# Designing a nanobody against muscle fatty acid-binding protein

The target, muscle fatty acid-binding protein from Pancrustacea: MSSEILTGLLGKRYKLQSSEKFDEYMKALGVGMVTRKMGSTVSPVVELTEKDGLYTLKTTSPFKNTEIKFKLGEEFDEETVDGRKVKSVCTLDGNKLVQVQKGEKDTTIEREFSPTEMKAIMKVDDIVCTRVYKVQE

The starting nanobody: EVQLVESGGGLVQAGGSLRLFCAASGFTISNYYMAWLRQAPGKRREWVALINTEGIAAYADSVKDRFTISRDNAKNTVSLQMNSLKPEDTAIYFCARVKDDKIDLWGQGTQVTVSS

The site covers a target helix (Met33, Val34, Thr35, Lys37, Met38 and Thr41), its flanking residues Gly32 and Val42, and a separate loop from Ser61 to Lys64 that leads into a strand at Asn65. All structures and binding effects here are computed, and none has been tested experimentally.

Numbering is sequential along each chain, without an antibody numbering scheme. Mutations are always in the nanobody, and the residues they contact belong to the target. Each mutant is compared with its parent, the best design so far.

## The start of the helix and the facing CDR2

What happens with phenylalanine in place of Leu50, asparagine in place of Tyr59 and valine in place of Asp101? In the parent, Leu50 rests on Val34 and Met38, and Tyr59 grazes Thr41. Asp101, in CDR3, sits against Gly32 and Val34, hydrogen bonding to Thr35 and to the backbone from Gly32 through Thr35.

The combination is predicted to be deleterious, and no reliable pose emerges. Valine's side chain cannot form hydrogen bonds, a plausible cause, though the other mutations may contribute.

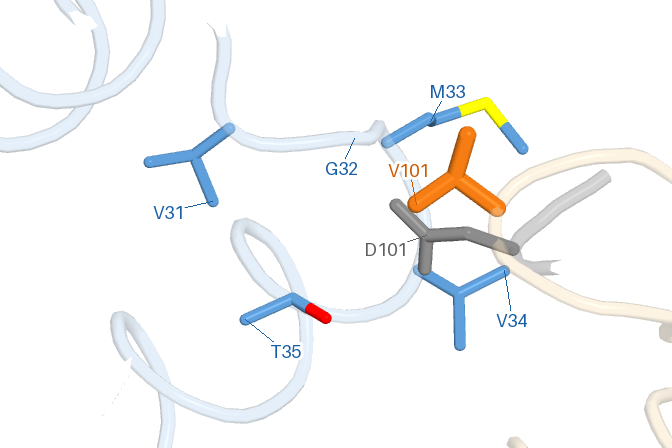
Valine in place of Asp101 near target Val31 to Thr35, overlaid on the parent's pose, with the old side chain gray, the new one orange and target residues blue. Throughout, dashed lines are the polar contacts of just the one model drawn; the text follows the consensus of the predictions, so the two can differ.

How does leucine fare in place of both Ile56 and Asp101? Ile56 lies against Pro62, while Asp101 bonds to the start of the helix.

This mutant is inferior by the score, and its placement is uncertain. A helix's first turn exposes backbone NH groups that need hydrogen-bond acceptors. Leucine resembles aspartate in shape but probably leaves that need unmet.

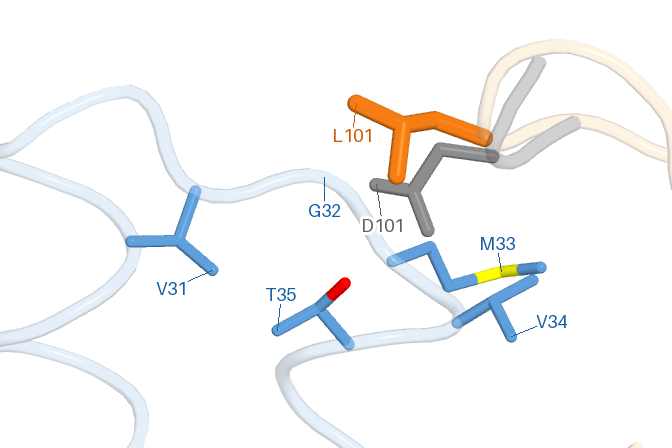
Leucine in place of Asp101, overlaid on the parent's pose beside target Val31 to Thr35.

What about serine in place of Tyr59 and leucine in place of Val98? Tyr59 only brushes Thr41, and Val98 contacts Val34.

The pair is predicted to be neutral, so the parent stays. The pose is too uncertain to assign contacts, but trimming a peripheral ring and exchanging similar hydrophobic residues may simply change little.

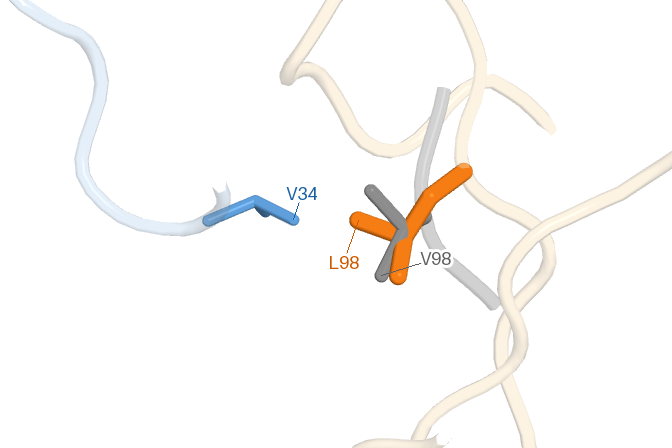
Leucine in place of Val98, shown with target Val34.

What comes of serine in place of Ala58 and proline in place of Asp101? Ala58 nestles against Met38 and Thr41, and Asp101 supplies the bonds at the helix tip.

The result is a predicted loss, with no dependable pose. Proline removes the carboxylate and constrains the CDR3 backbone, while serine adds polarity beside a methionine. Either could be costly.

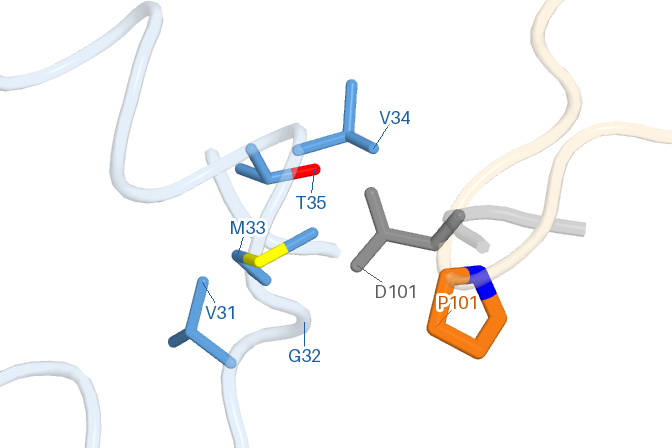
Proline in place of Asp101, with target Val31 to Thr35.

How does the design respond to leucine in place of Ala58 and tryptophan in place of Asp101? These small residues meet opposite ends of the helix, near Thr41 and Gly32 respectively.

The calculation disfavors the mutant and cannot place it confidently. Larger side chains may crowd the helix, and tryptophan lacks aspartate's acceptor oxygens.

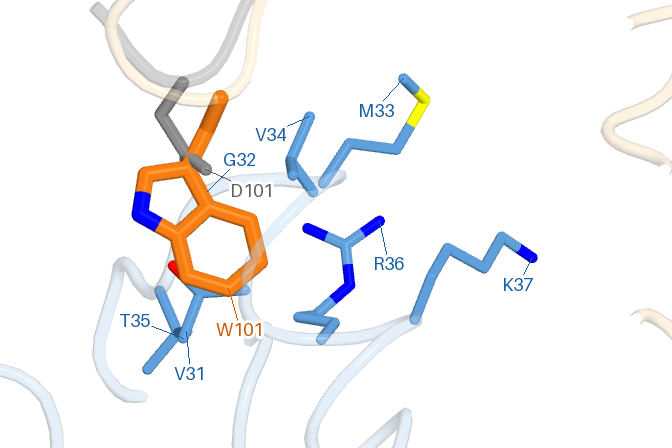
Tryptophan in place of Asp101, superimposed on the parent's pose near target Val31 to Lys37.

And glycine in place of Asn52, with leucine in place of Asp101? Asn52 leans on Met38, and Asp101 engages Thr35 and the nearby backbone.

The modelled interface deteriorates, leaving no clear pose. Glycine offers Met38 no side chain, but the common thread among the losses so far is a nonpolar residue at position 101.

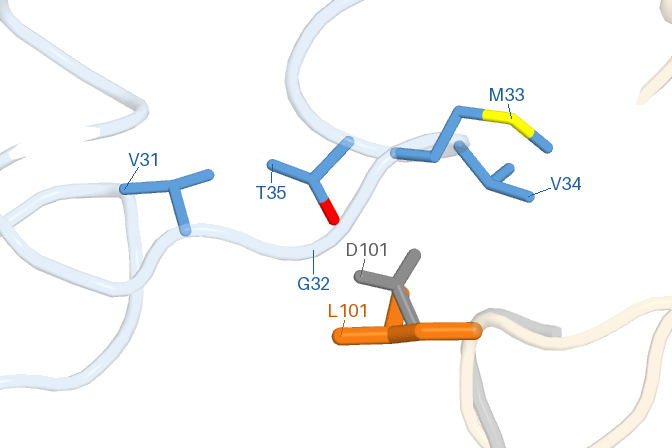
Leucine in place of Asp101, laid onto the parent's pose alongside target Val31 to Thr35.

## The Pro62 loop and the helix

What follows from arginine in place of Glu54 and glutamate in place of Asp101? Glu54 has no consistent target contact, whereas Asp101 bonds to Thr35 and the backbone of Gly32 through Thr35.

This pair is predicted to be beneficial and becomes the parent. Arg54 donates a hydrogen bond to the backbone of Pro62. Glu101 lies against Gly32, Val34 and Thr35, keeping bonds to Thr35 and the backbone of Val34 and Thr35. Retaining a carboxylate at the helix while reaching the loop probably helps, though the two contributions cannot be separated.

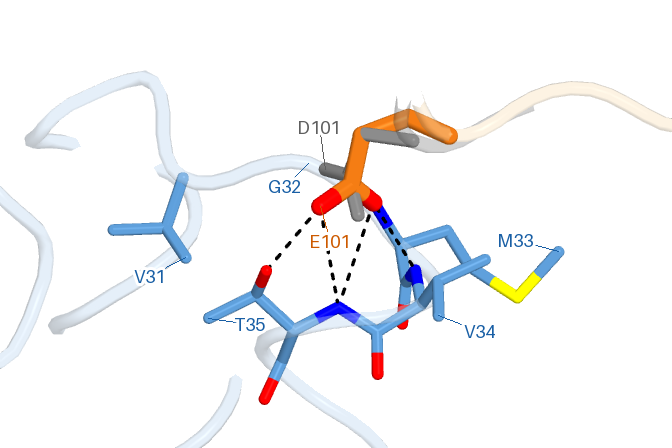
Glutamate in place of Asp101, beside target Val31 to Thr35.

What is the effect of tryptophan in place of Asn52, leucine in place of Arg54 and asparagine in place of Glu101? The outgoing residues respectively touch Met38, bond to Pro62 and bond to the helix tip.

A large loss is predicted, and the pose is unresolved. Leucine cannot reproduce arginine's hydrogen bond, asparagine is shorter than glutamate and uncharged, and tryptophan may be too bulky beside Met38.

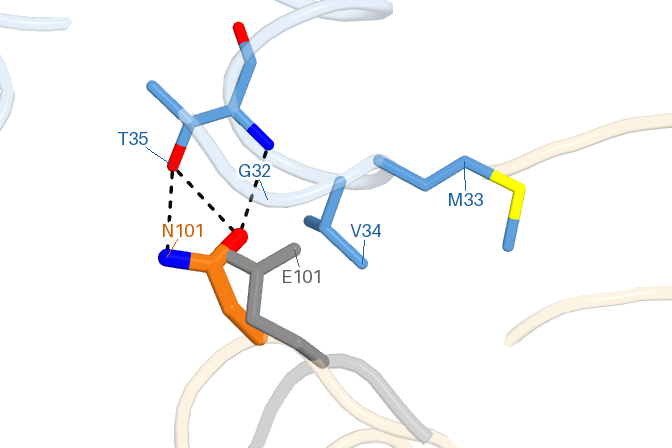
Asparagine in place of Glu101, with target Gly32 to Thr35.

How does CDR2 respond to glutamate in place of Leu50, alanine in place of Asn52 and proline in place of Ile56? All three original residues touch Met38, with Leu50 also meeting Val34 and Ile56 meeting Pro62.

The mutant is far inferior by the score and has no trustworthy pose. Glu101 remains, so it is evidently not enough alone. A charge against the hydrophobic helix face, or distortion of CDR2 by proline, could account for the loss.

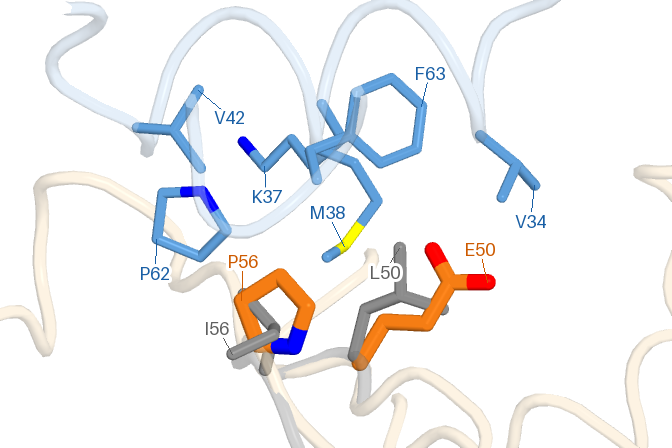
Glutamate in place of Leu50 and proline in place of Ile56, overlaid on the parent's pose near target Val34, Met38 and Pro62.

What happens with glutamate in place of Tyr59 and serine in place of Glu101? Tyr59 now makes no lasting contact, while Glu101 holds the helix tip through hydrogen bonds.

The mutations are predicted to be strongly deleterious, with no settled pose. Serine can hydrogen bond, but probably lacks the reach and charge to stand in for glutamate. An effect from Glu59 cannot be excluded.

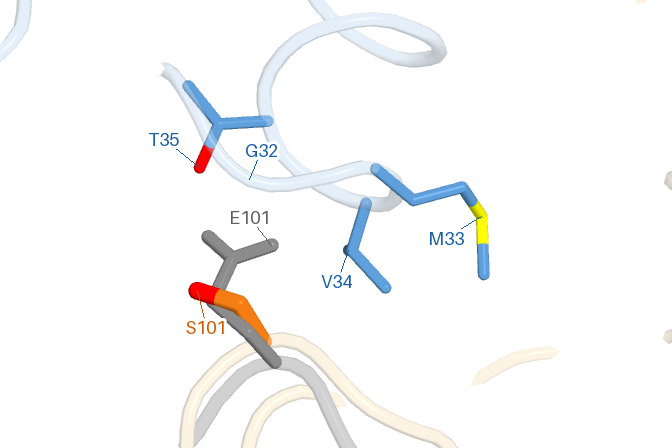
Serine in place of Glu101, near target Gly32 to Thr35.

## The surface around Met38 and Phe63

What about serine in place of Asn52 and valine in place of Lys99? Asn52 rests on Met38, and Lys99 has no regular partner on the target.

The modelled interface improves, and both mutations carry forward. Ser52 keeps the Met38 contact, and the nanobody's Tyr33 now reaches Met38 too. The smaller serine may let the helix settle closer. Val99 makes no steady contact, so any contribution from it is probably indirect.

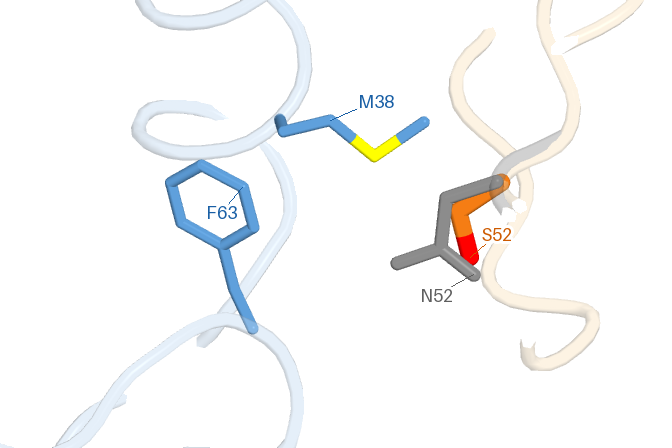
Serine in place of Asn52, with target Met38 and Phe63.

How does a mutant fare with isoleucine in place of Tyr33, glutamate in place of Thr53 and valine in place of Ile56? Tyr33 touches Val34 and Met38, Thr53 has no stable contact, and Ile56 bridges Met38 and Pro62.

It is superior by the score and becomes the parent. Val56 adds Val42 and Phe63 to the old contacts, suggesting that a compact side chain fits better between helix and loop. Ile33 retains only Val34, Glu53 stays unengaged, and the nanobody's Leu50 trades Met38 for Lys37. No single mutation can claim the gain.

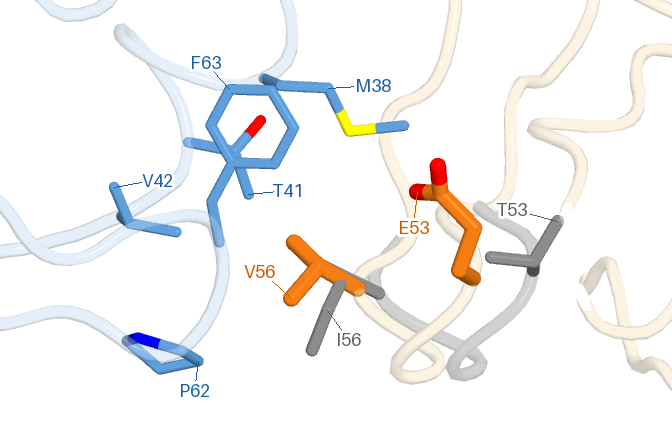
Valine in place of Ile56 and glutamate in place of Thr53, with target Met38, Thr41, Val42, Pro62 and Phe63.

What results from leucine in place of Val56 and threonine in place of Glu101? Val56 contacts Met38, Val42, Pro62 and Phe63. Glu101 now bonds to Thr35 and the backbone of Met33 through Thr35.

The calculation strongly disfavors the pair. Thr101 merely rests on Thr35, with the hydrogen bonds gone. Leu56 gains Thr41 but loses Pro62, and the nanobody's Leu50 regains Met38. This rearranged packing apparently cannot compensate for the missing bonds.

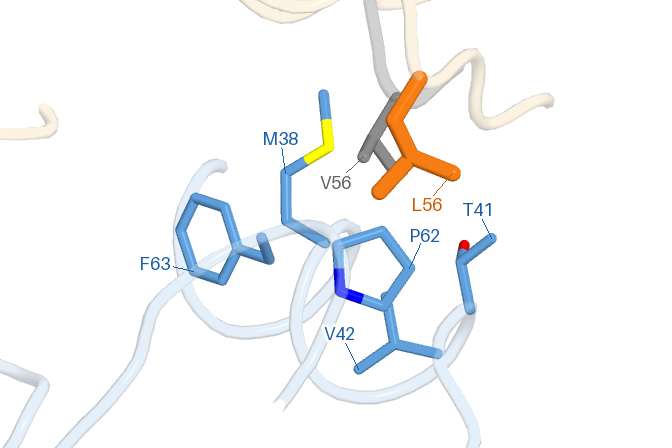
Leucine in place of Val56, among target Met38, Thr41, Val42, Pro62 and Phe63.

What about leucine in place of Arg54 and arginine in place of Val56? Arg54 now only skims the stretch from Ser61 to Asn65, while Val56 occupies the hydrophobic patch between helix and loop.

The modelled interface deteriorates sharply, and no convincing pose remains. A long, charged arginine probably suits that patch poorly, although Leu54 may share the blame.

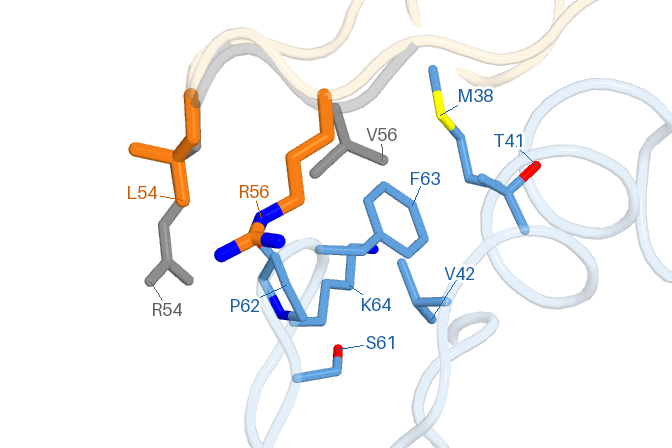
Arginine in place of Val56 and leucine in place of Arg54, overlaid on the parent's pose near target Met38, Val42 and Ser61 to Lys64.

And leucine in place of Arg54 with tyrosine in place of Glu101? The arginine lightly touches the loop, and the glutamate bonds to the helix's first turn.

This is a large predicted loss, without a reliable placement. Tyrosine's bulky, neutral ring is probably a poor substitute for a carboxylate. Leu54 again accompanies another suspect mutation, so its own cost remains unknown.

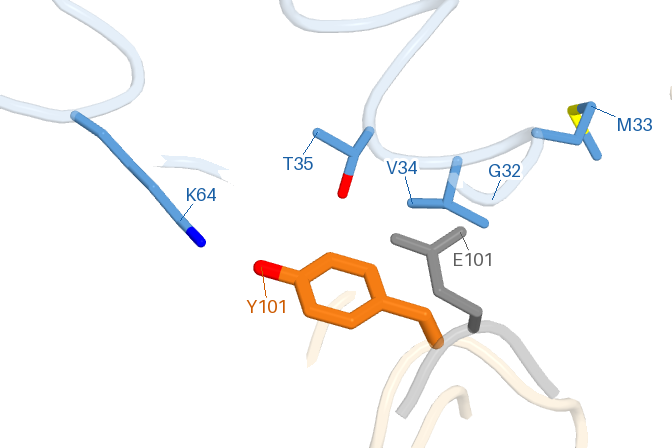
Tyrosine in place of Glu101, superimposed on the parent's pose with target Gly32 to Thr35 and Lys64.

## CDR3 beside Val34

What happens with isoleucine in place of Val98 and proline in place of Ile103? Val98 touches Val34, and Ile103 has no persistent target contact.

The calculation favors this mutant, making it the parent. Ile98 keeps the Val34 contact, Pro103 remains off the target, and the nanobody's Val56 picks up Thr41. Isoleucine may cover Val34 more fully, or proline may stiffen CDR3, but the contacts do not settle the cause.

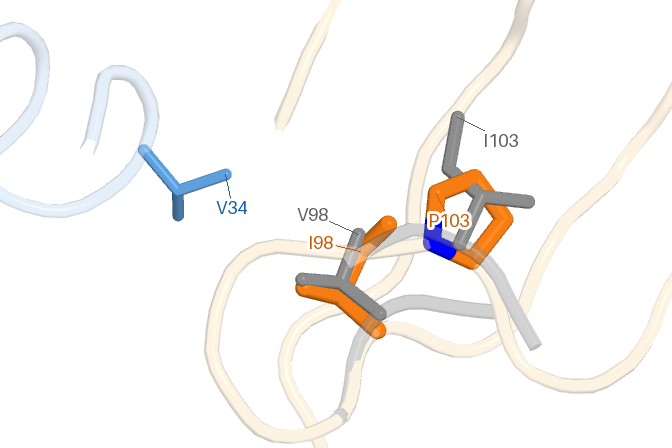
Isoleucine in place of Val98, next to target Val34.

What comes of lysine in place of Glu53 and aspartate in place of Glu101? Glu53 has no steady partner, while Glu101 sits against Gly32 and Val34, bonding to Thr35 and the backbone of Met33 through Thr35.

A loss is predicted, so the parent stays. Asp101 preserves those contacts, and Lys53 makes no consistent ones. However, the nanobody's Ser52 loses Met38 and Phe63, and its Trp47 shifts from Lys37 to Val34. The shorter acid may pull the nanobody into a poorer position, or lysine may be unwelcome near the target's Lys64.

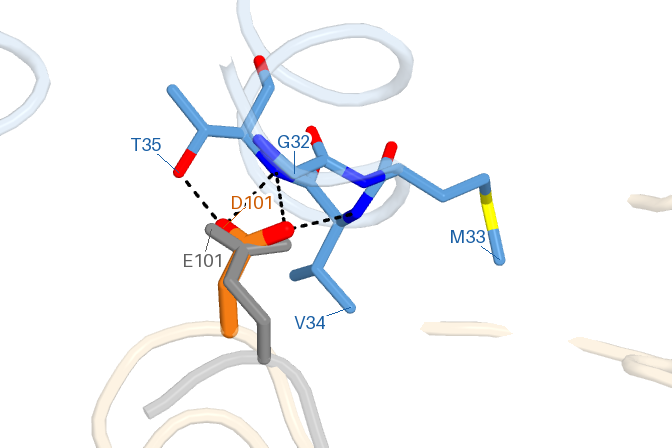
Aspartate in place of Glu101, with target Gly32 to Thr35.

## The whole interface

The best design overall carries Ile33, Ser52, Glu53, Arg54, Val56, Ile98, Val99, Glu101 and Pro103. It is far superior to the starting nanobody by the score, and its predicted interface is moderately confident.

Its sequence: EVQLVESGGGLVQAGGSLRLFCAASGFTISNYIMAWLRQAPGKRREWVALISERGVAAYADSVKDRFTISRDNAKNTVSLQMNSLKPEDTAIYFCARIVDEKPDLWGQGTQVTVSS

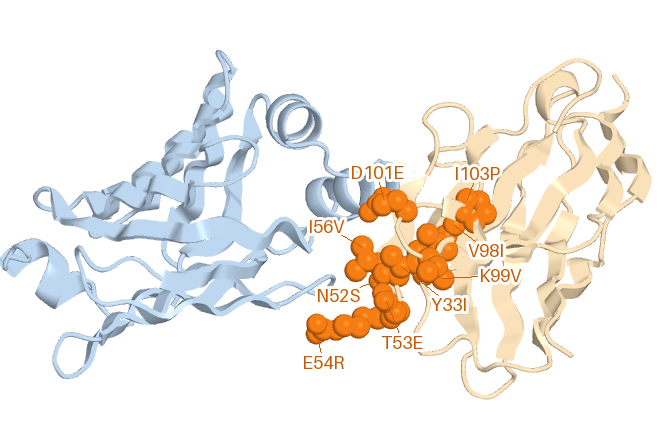
The final complex, with the target pale blue, the nanobody pale orange and side chains that differ from the start as orange spheres.

What does this target want from a binder? The predictions favor a carboxylate at nanobody position 101, accepting hydrogen bonds from the helix's first turn and Thr35. Glutamate appears preferable to aspartate, though the two are never compared alone.

They also favor hydrophobic cover for the target's Val34, supplied by Ile33, Leu50 and Ile98, with framework Trp47 against Met33 and Lys37 and small Ala58 against Lys37. Between helix and loop, compact side chains do best: Ser52 meets Met38 and Phe63, while Val56 spans Met38, Thr41, Val42, Pro62 and Phe63. Arg54 rests on Pro62 at the edge.

The calculations argue against any uncharged replacement tried at 101, a charge at 50, and leucine, proline or arginine at 56, with leucine at 54 also suspect. Every mutant combines mutations, so these preferences remain inferences, best supported for the acid at 101.